# Mutational analysis of a nanobody designed against a bacterial nucleic acid-binding protein

The target was a bacterial nucleic acid-binding protein, or possibly one domain of it, and the binder was a nanobody (VHH).

Target sequence: MRIIVSDSSCLIDLHKARLHLDVLTLPFTFVVPQPLYDRELLSIPPREREMMVARGMQVQRLTGEETQRAQDYANRFLPLAVYDCFALVLAEVNDNSMLLTGDGNLRKVAEGHDVETHGVLWAVDQMEAHTEISVRVLLDALQLYEKDPMVWLPAAELRRRIKALERRLYD

Starting binder sequence: EVKLVESGGGLVQPGGSLRLSCAASGSISSLYVMGWYRQTPGKQRDLVADILSYGITFYGDSVKGRFTISRDNTKNTVYLQMNSLKPEDTAVYYCYGIDTDSNEYWGQGTQVTVSS

Predicted starting complex, target first:
């Protein structure tokens, strides 16, 4: 089963749309770095984080060597913080993995390290294609993203998906 | 404001069945998760089962295959069908819900006792 290593940004956006439990029904193993789980997911209440873990999300600790690599990346690739680099390092060390992030700087660095990288709109596309989640639920989520100034997604890509889902409701 | 009211607990013999109900006052559509936790004395609450507003269910390992959660949106009610009950299922069962603002709502609890 493919591994998805997620940074905090994508999990927070999924939680805003109430898709954070649904996304875990995809045929992937979701992994979050322990430091991000402990310190950056505080907007997700502890009970909801426990529900995510119960559904198979893995919280992975970094070794001392992996932590040092993340620090080296953060020193080399400004403006990335070390917390951003924990997800990249875990994606590198896990076989058959990809990185889920909404951070364009992290995406650029990850792609330079041959790490496959996706954002939250890709996750919604996967849920549409591979789960029994209704089109209405996914459409409501995308419309919520469109209205939320704290969710930074490409407007044209978001609009395109909204229009496509609206068409499916009429078919 | 949402209030949750449980019913259906009681005493039952091993191998027996009970059906718990949890009625929500207020709009059930604001609760994207509803479900059940249980607690034995001296222990933390354990997740038994939950159900999302559109019907996807999740079960704790100890109850899979024996318990079934369902949701009736027309009655604003969630049910837990408990079959093949064992003494270790004895606990206080709490209905819970989570709304789209991440507020938690808890019922008062109903006692389930499995004893011969």
């Amino acid at each position: 089963m493919r591994i998805i290593v997620s940074d905090s940004s994508c999990l927070i956006d999924l939680h805003k749309a109430r898709l954070h439990l649904d996304v875990l029904t995809l045929p992937f193993t979701f992994v979050v770095p322990q430091p991000l789980y402990d310190r950056e997911l505080l907007s997700i209440p502890p009970r909801e984080r426990e529900m995510m873990v119960a559904r198979g999300m893995q919280v992975q600790r970094l070794t001392g060597e992996e932590t040092q690599r993340a620090q080296d990346y953060a020193n080399r690739f400004l403006p990335l913080a070390v917390y951003d680099c924990f997800a990249l390092v875990l994606a590198e060390v896990n076989d058959n993995s990809m990185l889920l992030t909404g951070d364009g700087n992290l995406r650029k660095v990850a792609e330079g390290h041959d790490v496959e990288t996706h954002g939250v709109l890709w996750a919604v596309d996967q849920m549409e294609a591979h789960t029994e989640i209704s089109v209405r639920v996914l459409l409501d989520a995308l419309q919520l993203y469109e209205k939320d100034p704290m969710v930074w997604l490409p407007a044209a890509e978001l609009r395109r998906r909204i229009k496509a889902l609206e068409r499916r409701l009429y078919d | 404001e949402v209030k949750l009211v449980e019913s259906g607990g009681g005493l039952v013999q091993p191998g027996g069945s009970l059906r718990l109900s949890c009625a929500a006052s207020g709009s059930i559509s604001s609760l994207y998760v509803m479900g059940w936790y249980r607690q034995t004395p001296g222990k933390q609450r354990d997740l038994v089962a939950d159900i999302l507003s559109y019907g996807i269910t999740f079960y704790g390992d100890s109850v899979k295959g024996r318990f079934t959660i369902s949701r009736d949106n027309t009655k604003n009610t969630v049910y837990l069908q408990m079959n093949s009950l064992k003494p270790e299922d004895t606990a206080v069962y709490y209905c819970y819900g989570i709304d789209t603002d991440s507020n938690e709502y808890w019922g008062q609890g109903t006692q389930v006792t499995v004893s011969s």

Residues are numbered sequentially along each chain, not by an antibody scheme. All complexes were modelled, so structures and binding outcomes alike are predictions rather than measurements.

The site on the target comprised helical residues His15, Ala17, Leu21, Asp22, Thr25, Arg47, Glu48, Met51, Ala54, Arg55 and Val137, and loop residues Arg18, Leu19, His20, Pro45 and Ile133. In the starting design, binder CDR1 lay against target Arg18 and His20, CDR2 spanned target Asp22 and Arg55, and CDR3 covered target Arg18, Pro45, Arg47, Glu48 and Met51. Binder framework residues Tyr37 and Trp106 also rested on target Arg47. Each mutant was built from, and compared with, the best design so far.

## 1. F58I/S102E

The model indicated that F58I/S102E greatly weakened the interface, and the starting design was retained. Binder Phe58 had rested against target Ala54 and Arg55, while binder Ser102 had touched target Pro45 and hydrogen-bonded to Arg18 and Glu48. The mutant could not be placed reliably. A glutamate near target Glu48 may have been repelled, but neither mutation was isolated.

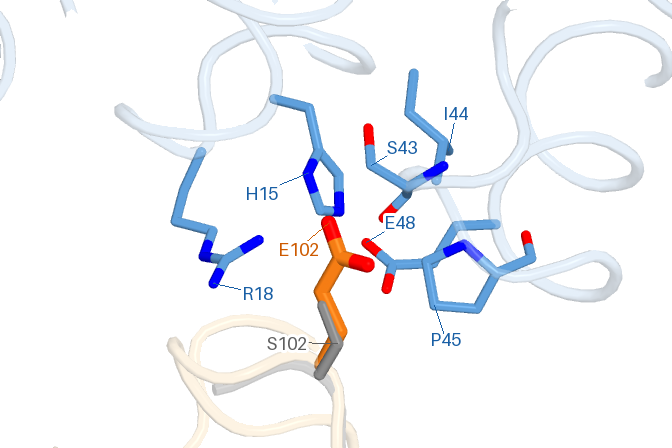
S102E, laid onto the earlier design's pose, with the old side chain in gray, the new one in orange and target residues including Arg18, Pro45 and Glu48 in blue. These views use one predicted model apiece and draw its polar contacts as dashes; the discussion ignores those that don't recur across predictions.

## 2. F58Y/D99Y

With F58Y/D99Y in place, predicted engagement was far poorer than for the best design so far, and the pair was discarded. Tyrosine added a hydroxyl to the ring facing target Ala54 and Arg55, whereas binder Asp99 had made no consistent target contact. No dependable complex emerged, and the contacts did not explain so large a loss.

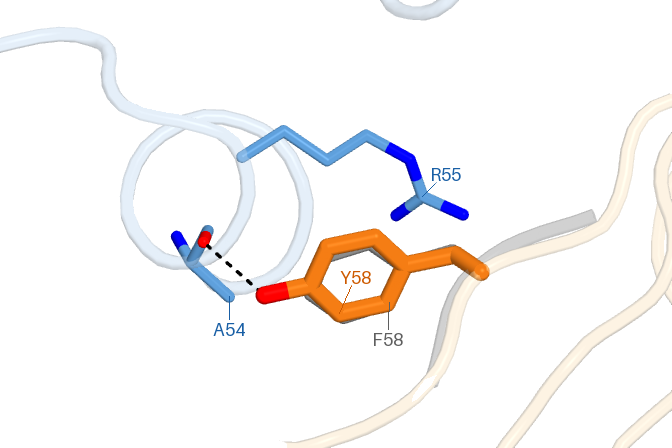
F58Y with target Ala54 and Arg55.

## 3. F58N

F58N alone was predicted to compromise binding and was not kept. A small polar amide replaced the ring that had covered target Ala54 and Arg55, and the binding geometry became uncertain. This suggested that the alanine methyl group and the long arginine side chain were better served by a broad nonpolar partner.

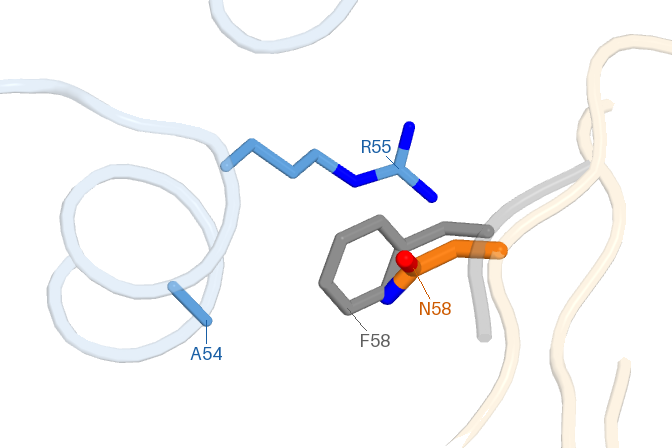
F58N with target Ala54 and Arg55.

## 4. E104T

The computed effect of E104T on binding was strongly negative, and it was rejected. Binder Glu104, in CDR3, had lain along target Arg47 and formed a salt bridge with it. The mutant had no well-defined pose. Threonine is shorter and uncharged, so loss of this pairing was the likely cause.

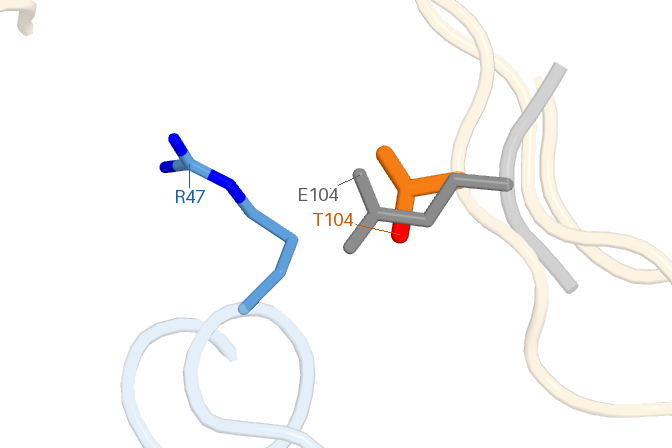
E104T with target Arg47.

## 5. Y32H/I56H

For Y32H/I56H, predicted affinity held roughly steady, and the starting design remained the best so far. Binder Tyr32 had packed against target Arg18 and His20 and hydrogen-bonded to His20 and Glu48. Histidine at this position stayed against target Arg18 and bonded to its backbone. Binder Ile56 had only grazed target Asp22 and Ile133, whereas its replacement leaned on target Thr25. Both mutations may have been tolerated, or their effects may have cancelled.

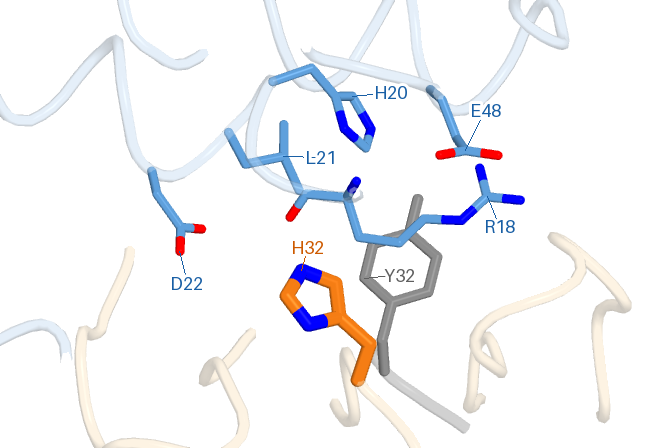
Y32H with target Arg18, His20, Leu21, Asp22 and Glu48.

## 6. L52R/F58E

The L52R/F58E mutant was predicted to engage the target far less strongly than the best design so far and was dropped. Binder Leu52 had lightly touched target Leu21, Asp22 and Arg55. Arginine there may have crowded this space or repelled target Arg55, while F58E removed the ring beside target Ala54. Without a reliable pose, both explanations remained tentative.

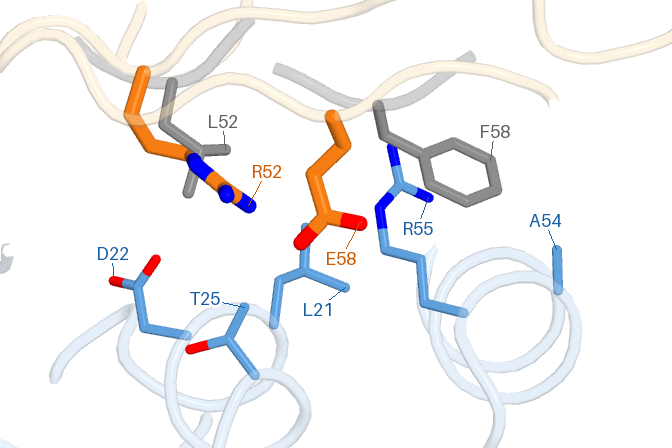
L52R/F58E with target Leu21, Asp22, Thr25, Ala54 and Arg55.

## 7. F58V/S102M

According to the model, F58V/S102M severely weakened the interface, and it was set aside. The binder's placement was unresolved. Valine offered less surface than phenylalanine to target Ala54 and Arg55, and methionine lacked the hydroxyl that had bonded to target Arg18 and Glu48. Either could have contributed.

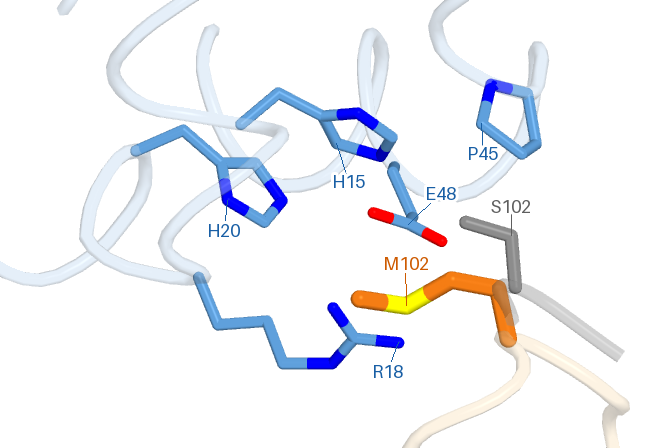
S102M with target His15, Arg18, His20, Pro45 and Glu48.

## 8. D50F/S102K

With D50F/S102K, modelled engagement was worse than for the best design so far, and neither mutation was kept. Phenylalanine could not reproduce the salt bridge between binder Asp50 and target Arg55. Lysine might in principle have paired with target Glu48, but would also have approached target Arg18. No trustworthy complex was obtained to distinguish these possibilities.

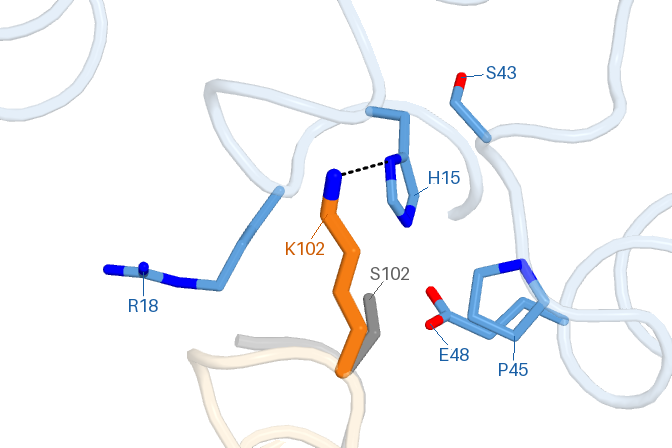
S102K with target residues including Arg18, Pro45 and Glu48.

## 9. I56S/T100R

I56S/T100R was predicted to improve binding, and the mutant became the best design so far. Binder Arg100 preserved the backbone hydrogen bond that threonine had made to target Arg18 and also packed against that residue, as arginines can despite their like charges. Binder Ser56 only brushed target Asp22 and Thr25, and binder Ser102 lost its bond to target Arg18. The extra packing or a more polar residue near target Asp22 may have helped, but their contributions were not separated.

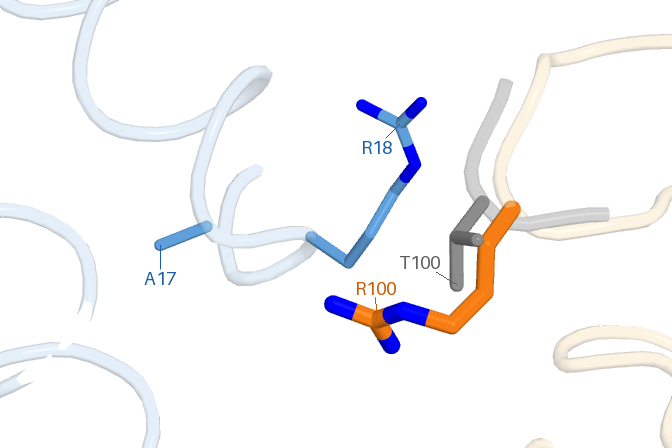
T100R with target Ala17 and Arg18.

## 10. L52T/D101V

The computed outcome for L52T/D101V was positive for binding, and both mutations were carried forward. Binder Leu52 had by then been resting on target Leu21. Threonine kept that contact and added packing and a hydrogen bond with target Asp22, so its methyl and hydroxyl groups plausibly suited these adjacent nonpolar and acidic residues. Binder Ser56 also gained a backbone hydrogen bond to target Arg55. Binder position 101 scarcely reached target Arg18 before or after, although a contribution from valine could not be excluded.

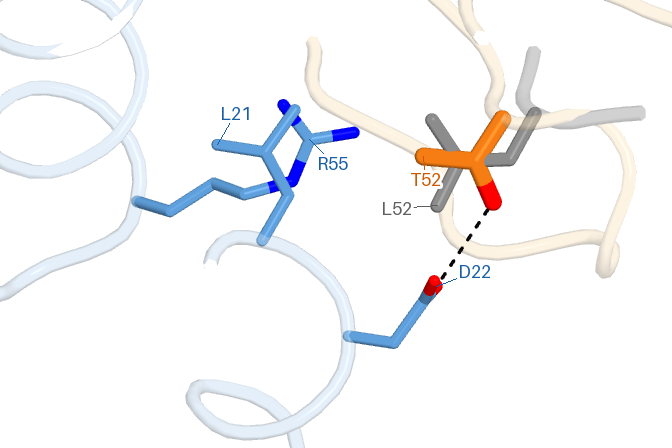
L52T with target Leu21, Asp22 and Arg55.

## 11. I98S/D99S

For I98S/D99S, predicted affinity declined sharply, and the mutant was discarded. Binder Ile98 had nestled against target Glu48 and Met51, whereas binder Asp99 had made only marginal contact with target Arg18. No convincing pose was found. Serine may have been too small and polar to cover target Met51, or the mutations may have altered the shape of CDR3.

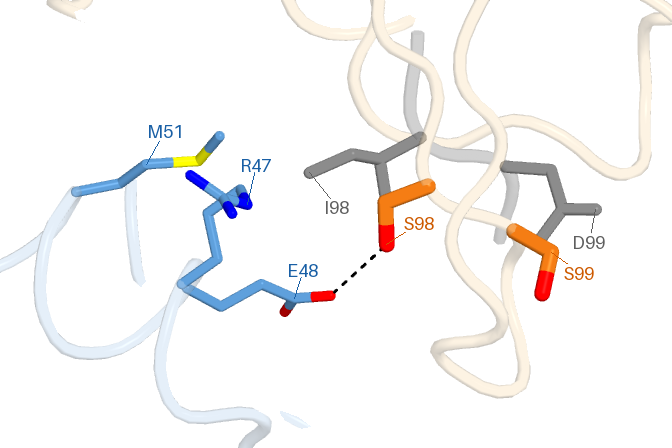
I98S/D99S with target Arg47, Glu48 and Met51.

## 12. S56K/S102A

In the model, S56K/S102A engaged the target much less strongly than the best design so far, and it was rejected. Its contacts could not be assigned. Binder Ser56 had made a backbone hydrogen bond to target Arg55, where lysine would have brought like charges together. Alanine removed the hydroxyl of binder Ser102, which had bonded to target Glu48. Either change might have accounted for the loss.

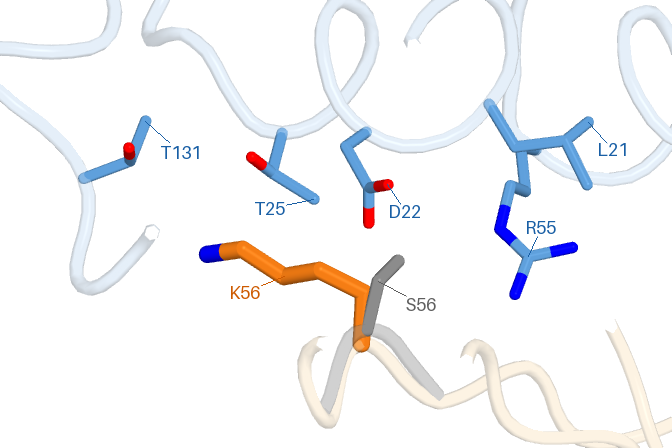
S56K, laid onto the earlier design's pose, with target residues including Asp22, Thr25 and Arg55.

## 13. F58L/R100G

Modelling indicated that F58L/R100G weakened the interface, and it was not adopted. Binder Leu58 still met target Ala54 and Arg55, and binder Gly100 retained the backbone hydrogen bond to target Arg18. Elsewhere, binder Val33 lost its packing against target Met51. The smaller leucine or the more flexible glycine may have loosened the fit, although contacts at the mutated positions did not explain the decline.

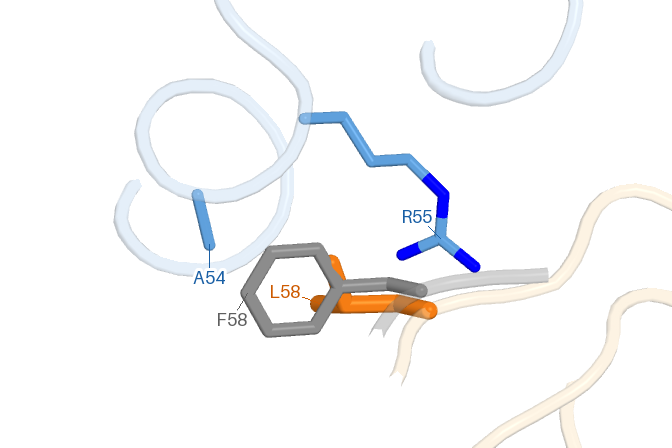
F58L with target Ala54 and Arg55.

## 14. Y54I/E104D

With Y54I/E104D in place, predicted engagement was poorer, and the best design so far stood. Binder Tyr54 had lain against target Leu19, Asp22 and Val137, whereas isoleucine met target Glu132 and Ile133. Binder Asp104 kept the salt bridge to target Arg47 but lacked the packing of the longer glutamate. Lost contact with either target Asp22 or Arg47 could have mattered.

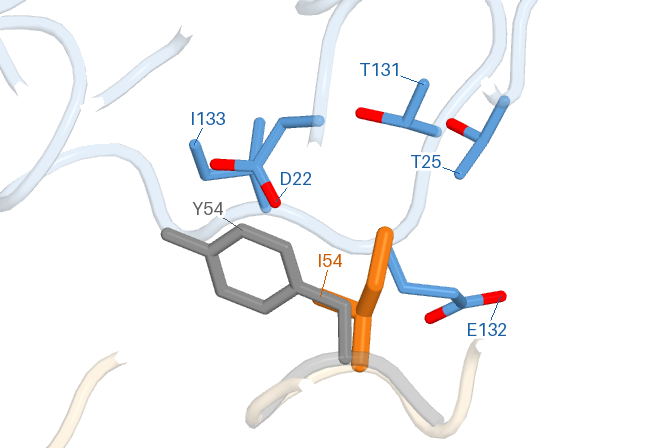
Y54I, with the old binder laid onto the new pose, and target residues including Asp22, Glu132 and Ile133.

## 15. Y32K/D99Y

Y32K/D99Y was predicted to compromise binding severely and was dropped. Binder Tyr32 had bonded to the backbone of target Arg18 and packed against Arg18, His20 and Leu21. The mutant's pose was indeterminate. Lysine removed the ring and probably placed positive charge near target Arg18, but D99Y, also present in mutant 2, may have been harmful itself.

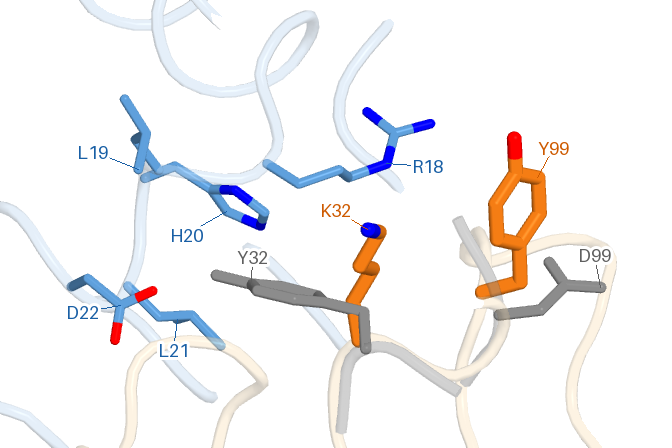
Y32K/D99Y, laid onto the earlier design's pose, with target Arg18, Leu19, His20, Leu21 and Asp22.

## 16. Y32K/Y54V

The computed result for Y32K/Y54V was strongly negative for binding, and it was not kept. The mutations removed the rings facing target Arg18 and Asp22, and no reliable complex resulted. Together with mutants 5 and 15, this suggested that binder position 32 accepted another aromatic residue more readily than lysine, although it was never mutated alone.

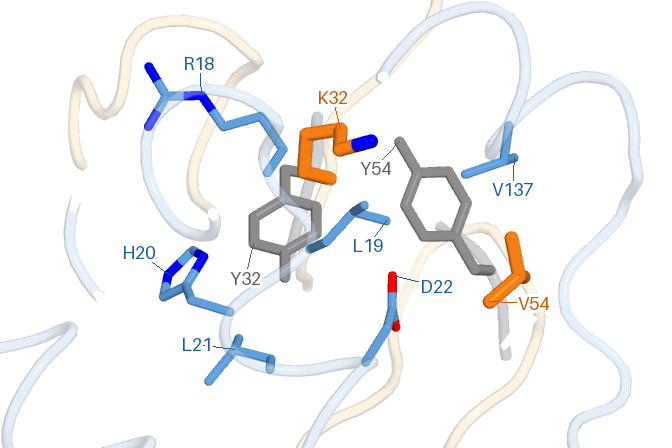
Y32K/Y54V with target residues including Arg18, His20, Asp22 and Val137.

## 17. Y54N

For Y54N, predicted affinity improved greatly, and the mutation was kept. Binder Tyr54 had packed against target Leu19, Asp22 and Val137, but by then lacked its original hydrogen bond to Asp22. Asparagine formed such a bond while packing against target Asp22 and Ile133, and binder Tyr96 gained a hydrogen bond to target Arg47. The gain belonged to this mutation alone, probably because a compact amide donor fitted the target carboxylate better than the bulky phenol.

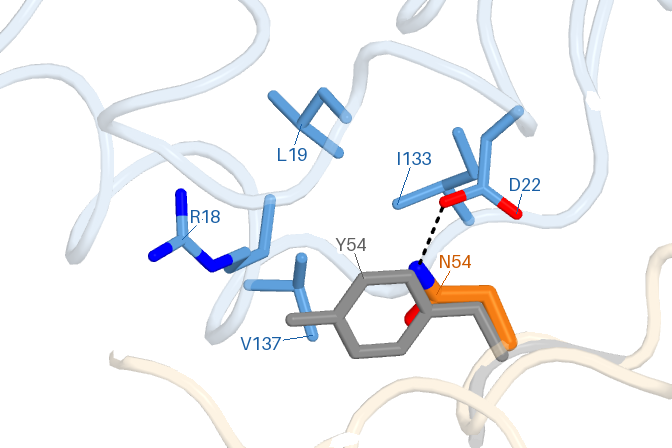
Y54N with target Arg18, Leu19, Asp22, Ile133 and Val137.

## Final design and interface requirements

The best design overall was mutant 17, carrying L52T/Y54N/I56S/T100R/D101V. It was predicted to bind far better than the starting design, and its interface was modelled with confidence.

Final binder sequence: EVKLVESGGGLVQPGGSLRLSCAASGSISSLYVMGWYRQTPGKQRDLVADITSNGSTFYGDSVKGRFTISRDNTKNTVYLQMNSLKPEDTAVYYCYGIDRVSNEYWGQGTQVTVSS

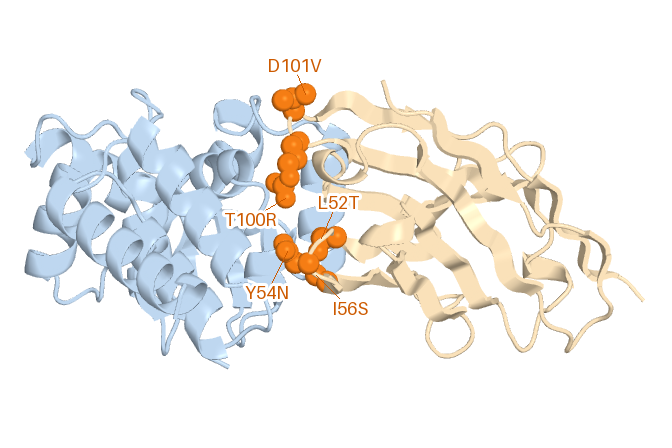
The final complex, with the target in pale blue, the binder in pale orange and the side chains that differ from the start as orange spheres.

The predictions favored small polar CDR2 side chains around target Asp22. Binder Thr52 and Asn54 hydrogen-bonded to it, while binder Ser56 lay against it and bonded to target Arg55. Of the retained mutations, only Y54N was assessed alone.

Elsewhere, they favored keeping an aromatic residue at binder position 32 against target Arg18 and His20, binder Phe58 over target Ala54 and Arg55, and nonpolar binder Ile98 on target Met51. Acidic binder residues Asp50 and Glu104 paired with target Arg55 and Arg47, respectively. Binder Ser102 supplied a small hydrogen-bonding partner for target Arg18 and Glu48, and binder Arg100 packed against target Arg18.

Single mutants argued most directly against losing the ring at binder position 58 or the acid at 104. Paired mutations also disfavored, less conclusively, basic side chains at binder positions 32, 52 and 56, branched nonpolar ones at 54, and the tested replacements of binder Asp50, Ile98, Asp99 and Ser102.